Edits to a nanobody designed against a Bacillus helix-turn-helix regulator

The target was a helix-turn-helix transcriptional regulator from Bacillus.

Target sequence: MEEKSTSRLEDERRKKGLKLKDVAKDLGIVPQLLNAIEKNRRSVSSQLALKIANYYSKPVEYFFMATRFETRSSKNE

Starting nanobody, numbered sequentially: DVQLQASGGGSVQAGGSLRLSCVASQNISSFNAMGWYRQVPGSQRERVALIIGKIPDYAGSVEGRFTISRDNAKNSIYLQMNNLKPEDSAVYYCRARGSREYWGQGTQVTVSS

Co-folded model of the target and the binder:
Amino acid sequence: MEEKSTSRLEDERRKKGLKLKDVAKDLGIVPQLLNAIEKNRRSVSSQLALKIANYYSKPVEYFFMATRFETRSSKNE
Amino acid sequence: DVQLQASGGGSVQAGGSLRLSCVASQNISSFNAMGWYRQVPGSQRERVALIIGKIPDYAGSVEGRFTISRDNAKNSIYLQMNNLKPEDSAVYYCRARGSREYWGQGTQVTVSS
């Protein structure tokens, strides 16, 4: 049985009380793409990874693995 | 209760330059994103340039001609607009993302050929 986990990226957005659509607008991407990135369904370009990290004032490695810029999971899936 | 005051608009001939300024009533380091939108009558506001932390992000139509910058000590951002074209004519609005979306009053930029 798998437990649902959230990415560090989704957790940070929710902690700051920010809506998905508002963050996506600020990043210049569609909400569906941001959702897919937050759910680890899509990798992210280095440029977008840098924008996201700067948006939350965190280092890139807080959110993304170095080899593919996918957000880190809190458990092994 | 965040106030954004935009200034620096005016009239200029094509090829000219203008510098817009936006002063915030609070420390701008607290905003997730800050920057400039523009609007011509009858159209939606369009993004011109944002600064996200230290990362500038430009609309393609202005890239290479406009430069956004910030000065935390003055609680200000700036838009240096070079090589202006008639299609750059619009009301320019300063905008910030904090706890919610904040907008300043517009400043008119008019570029004549």

All structures and outcomes below were computational predictions rather than laboratory measurements.

In the first step, N32P/R100P was predicted to stabilize the complex. Pro32 in CDR1 still rested against target Tyr55 but gave up the hydrogen bond that Asn32 had made to its backbone. Position 100 in CDR3 had no lasting contact before or after. Nearby, binder Arg97 gained packing against target Leu18, and binder Ser99 gained a hydrogen bond to the backbone of target Gly17. Proline restricts backbone motion and may have settled the loops, although the two edits' contributions were not separated. This variant became the incumbent.

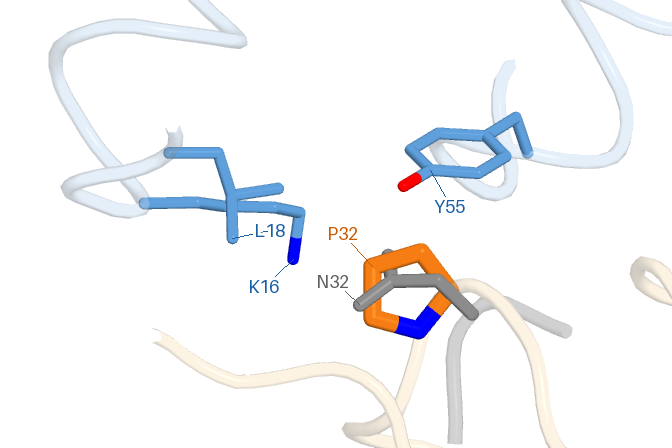
N32P beside target Lys16, Leu18 and Tyr55, with the old side chain gray, the new one orange and target residues blue. Throughout, dashed lines are the polar contacts of just the one model drawn; the description keeps to bonds found in a majority of the models.

Upon P32V/R95Y, the modelled complex formed far less readily. Val32 still lay against target Tyr55, but in CDR3 the salt bridge from Arg95 to target Asp26 became a hydrogen bond from neutral Tyr95. Binder Ala33 and Ile52 lost packing on Asp26 and Asn54, respectively. Binder Glu101 paired with target Lys25, but binder Arg97 sat near that same lysine and Glu101 near target Asp22, both like-charge approaches. Poorer charge matching was a plausible cause, and the incumbent stayed.

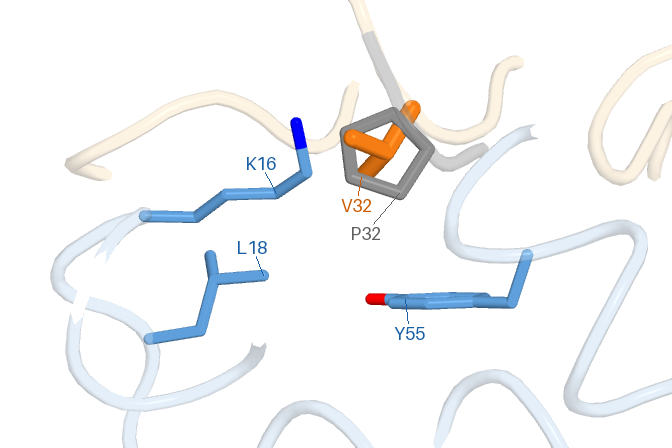
P32V with target Lys16, Leu18 and Tyr55.

The R95H/R97T variant's predicted affinity sank far below the incumbent's. Arg95 had formed a salt bridge with target Asp26, while Arg97 had bridged to both Asp22 and Asp26. The variant could not be placed reliably on the target. Histidine and threonine are shorter and largely uncharged, so they probably could not satisfy these helical aspartates.

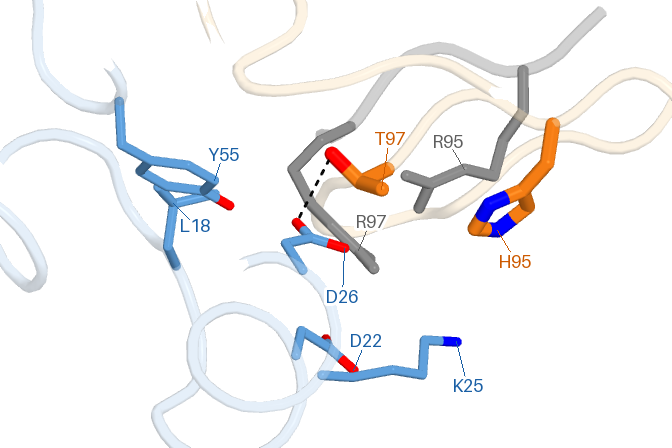
R95H/R97T with target Leu18, Asp22, Lys25, Asp26 and Tyr55.

The G53D/R95A step strongly destabilized the predicted complex and left its arrangement uncertain. Gly53 in CDR2 had only grazed target Asn54. Aspartate added bulk and charge there, while Ala95 could not reproduce the salt bridge to target Asp26. Either edit could have been responsible.

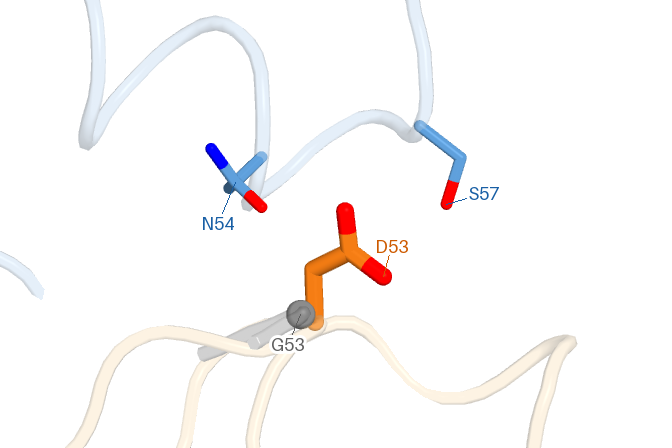
G53D near target Asn54 and Ser57, with the variant laid onto the earlier design's pose.

With I52R/R95H, the complex was expected to form much less readily, and no dependable binding geometry emerged. Ile52 in CDR2 had nestled against target Lys51, Asn54 and Tyr55. Arginine replaced that compact hydrophobic group with a long, positive one near a lysine, while His95 again removed a charged partner of target Asp26.

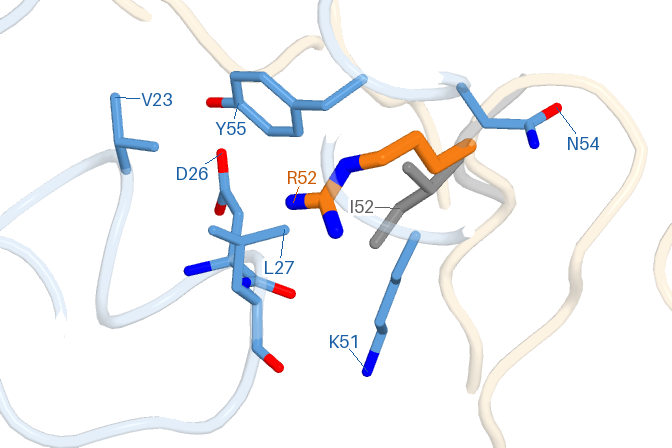
I52R among target Val23, Asp26, Leu27, Lys51, Asn54 and Tyr55, with the variant superimposed on the earlier design's pose.

For P32N/S99N, computed affinity fell below that of the incumbent. Asn32 restored the hydrogen bond to the backbone of target Tyr55. Where Ser99 had bonded to the backbone of target Gly17, Asn99 bonded to those of both Lys16 and Gly17 and packed against the glycine. Binder Ala33, however, lost contact with target Asp26. The added hydrogen bonds brought no net benefit, and the contacts did not fully explain why.

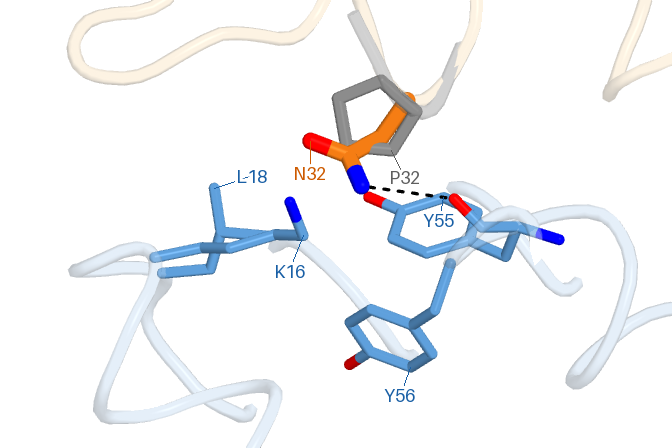
P32N with target Lys16, Leu18, Tyr55 and Tyr56.

A33K/L50Q was predicted to destabilize the complex severely. Binder Ala33 in CDR1 and Leu50 in CDR2 had both rested against target Asp26, and the variant had no well-defined placement. Although lysine can pair with aspartate, it may have been too long for a space that alanine had filled, and glutamine made the adjoining surface more polar.

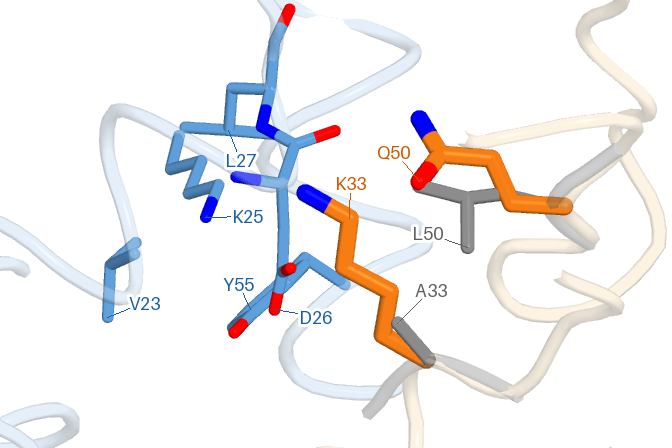
A33K/L50Q near target Val23, Lys25, Asp26, Leu27 and Tyr55, with the variant laid onto the earlier design's pose.

Upon L50T/R97E, the modelled complex formed far less readily, and its geometry was unreliable. Threonine shortened the binder side chain that had leaned on target Asp26. Glu97 reversed the charge of the arginine that had paired with target Asp22 and Asp26 and covered Leu18, probably turning attraction into repulsion.

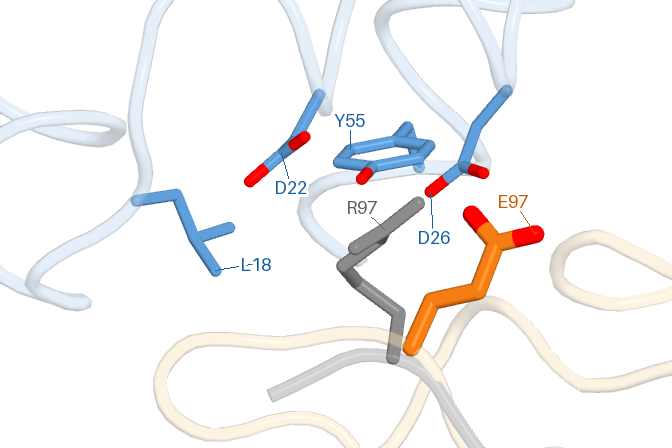
R97E near target Leu18, Asp22, Asp26 and Tyr55, with the variant overlaid on the earlier design's pose.

The L50R/I55L variant's expected affinity dropped below the incumbent's. Binder Arg50 replaced simple packing on target Asp26 with a salt bridge. However, binder Ile55 in CDR2 had spanned target Leu50, Lys51 and Asn54, whereas Leu55 reached only Asn54. Binder Ile52 traded its packing on Lys51 and Asn54 for a backbone hydrogen bond to Asn54, and Ala33 left Asp26. The lost packing apparently outweighed the new polar contacts.

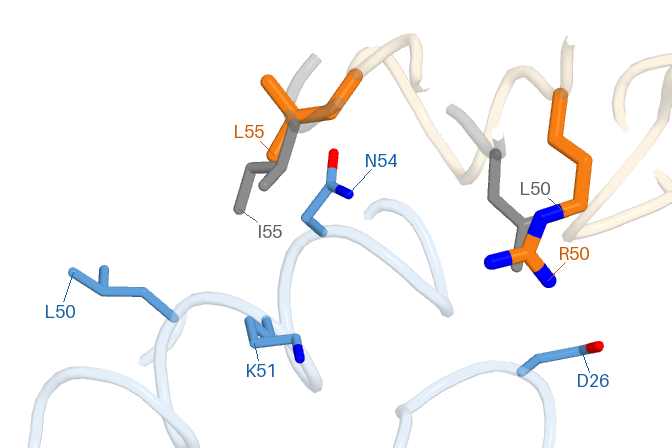
L50R/I55L with target Asp26, Leu50, Lys51 and Asn54.

The L50Q/I52F step greatly destabilized the computed complex, leaving no trustworthy model of the contacts. Glutamine again replaced the binder leucine beside target Asp26. Phe52 remained hydrophobic, but its rigid ring may not have fitted where isoleucine had met target Lys51, Asn54 and Tyr55.

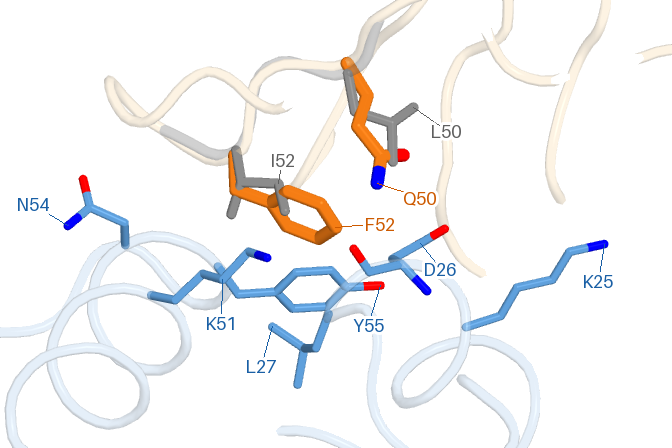
L50Q/I52F near target Lys25, Asp26, Leu27, Lys51, Asn54 and Tyr55, with the variant laid onto the earlier design's pose.

With A33F/I55Y, the complex was predicted to form much less readily, and the nanobody's position was uncertain. Aromatic rings replaced both the methyl group against target Asp26 and the isoleucine against target Leu50, Lys51 and Asn54. Crowding at either site could have held the surfaces apart.

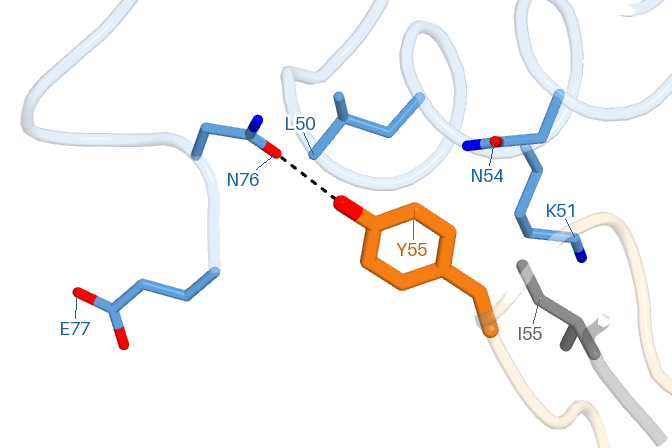
Binder edit I55Y with target Leu50, Lys51, Asn54, Asn76 and Glu77.

For L50F/S99D, predicted affinity lay far below the incumbent's, with no convincing bound arrangement. Phe50 put a larger group beside target Asp26. Asp99 removed the serine hydroxyl, a likely hydrogen-bond donor to the backbone of target Gly17, and brought negative charge into the loop facing the target's aspartates. Their effects could not be told apart.

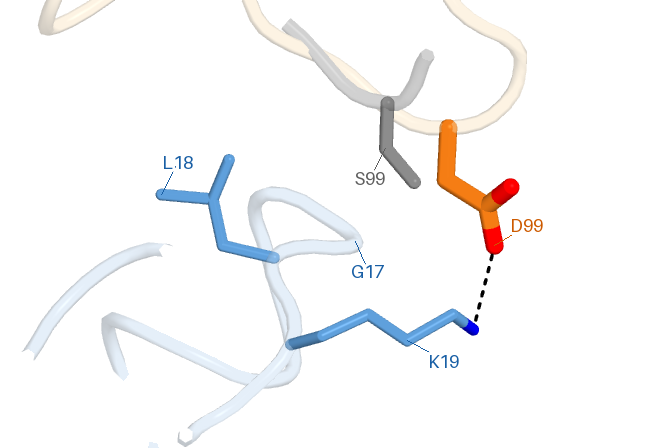
S99D with target Gly17, Leu18 and Lys19.

K54E/P56L was predicted to stabilize the complex. In CDR2, Glu54 kept the hydrogen bond that Lys54 had made through its backbone to target Asn54, and position 56 had no persistent contact as either proline or leucine. Binder Leu50 no longer packed on target Asp26. These contacts did not explain the gain, though a more negative loop near target Lys51 or an altered loop shape might have helped. The variant became the new incumbent.

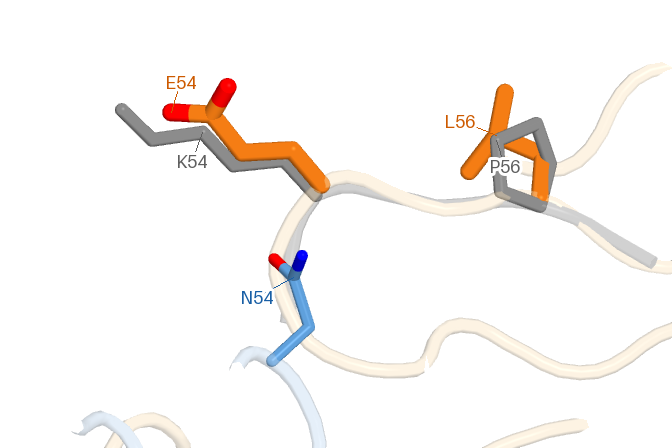
K54E/P56L with target Asn54.

Upon R95A/R97Y, the modelled complex formed far less readily and lacked a reliable geometry. Tyrosine might have supplied packing near target Leu18, as Arg97 had, but neither new residue could make the arginines' salt bridges to target Asp22 and Asp26. That loss was the likely cause.

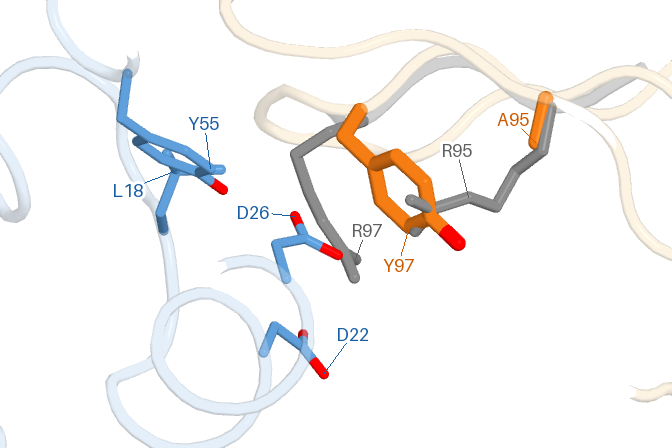
R95A/R97Y near target Leu18, Asp22, Asp26 and Tyr55, with the variant superimposed on the earlier design's pose.

The E54H/G98M variant's computed affinity slipped below the incumbent's. His54 preserved the backbone hydrogen bond to target Asn54, and Met98 in CDR3, like the glycine, only brushed target Leu18. Binder Ser99 added packing on target Gly17. The contacts gave no clear reason for the decline, which may have reflected the loss of glutamate's charge or glycine's flexibility. The incumbent was retained.

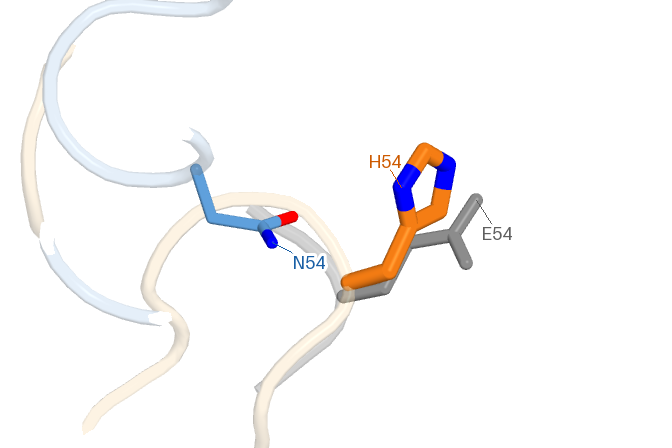
E54H with target Asn54.

The I52H/I55W step strongly destabilized the predicted complex, and the variant could not be positioned with confidence. The two isoleucines had together covered target Leu50, Lys51, Asn54 and Tyr55. A polar imidazole and a bulky indole probably matched this helical surface less well than the branched aliphatic side chains.

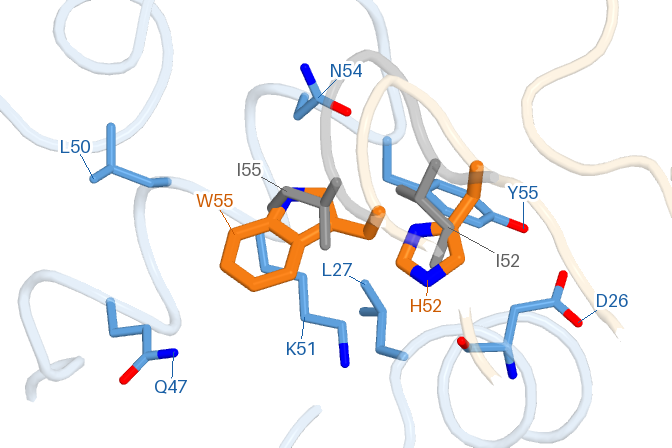
I52H/I55W with target Asp26, Leu27, Gln47, Leu50, Lys51, Asn54 and Tyr55.

The best design overall carried N32P/K54E/P56L/R100P. It was predicted to bind far better than the starting nanobody, and its modelled interface was of moderate confidence.

Final sequence: DVQLQASGGGSVQAGGSLRLSCVASQNISSFPAMGWYRQVPGSQRERVALIIGEILDYAGSVEGRFTISRDNAKNSIYLQMNNLKPEDSAVYYCRARGSPEYWGQGTQVTVSS

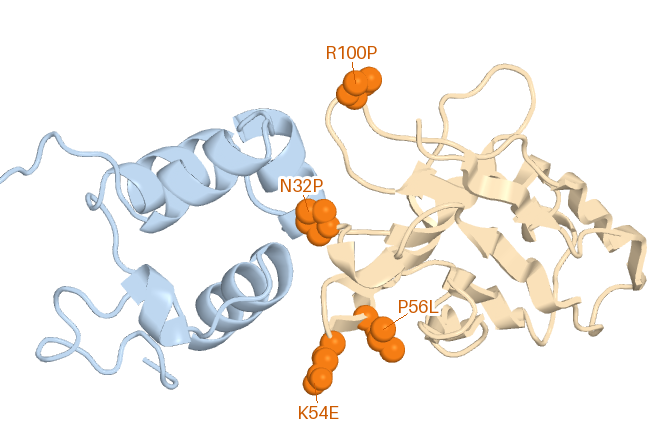
The whole final complex, with the target pale blue, the binder pale orange and side chains differing from the start as orange spheres.

For this target, the predictions favored long, positive side chains at binder positions 95 and 97, with Arg95 meeting target Asp26 and Arg97 meeting Asp22, Asp26 and Leu18. They also favored compact, branched hydrophobic residues, Ile52 and Ile55, against the target helix bearing Leu50, Lys51, Asn54 and Tyr55. Around this core, the preferred binder residues were a small Ala33 against Asp26, Pro32 against Tyr55, and Ser99 bonded to the backbone of Gly17. Binder position 54 bonded to target Asn54 through its backbone with every side chain tried, and the best design had glutamate there.

The predictions argued against removing either arginine, placing aromatic or long charged side chains at binder positions 33, 52 or 55, replacing binder Leu50, or trading close packing for extra polar contacts. The favorable steps left the core residues intact and changed peripheral loop positions, including Leu56 and Pro100, which made no lasting target contact. Because all edits came in pairs, these preferences remained inferences rather than isolated effects of single residues.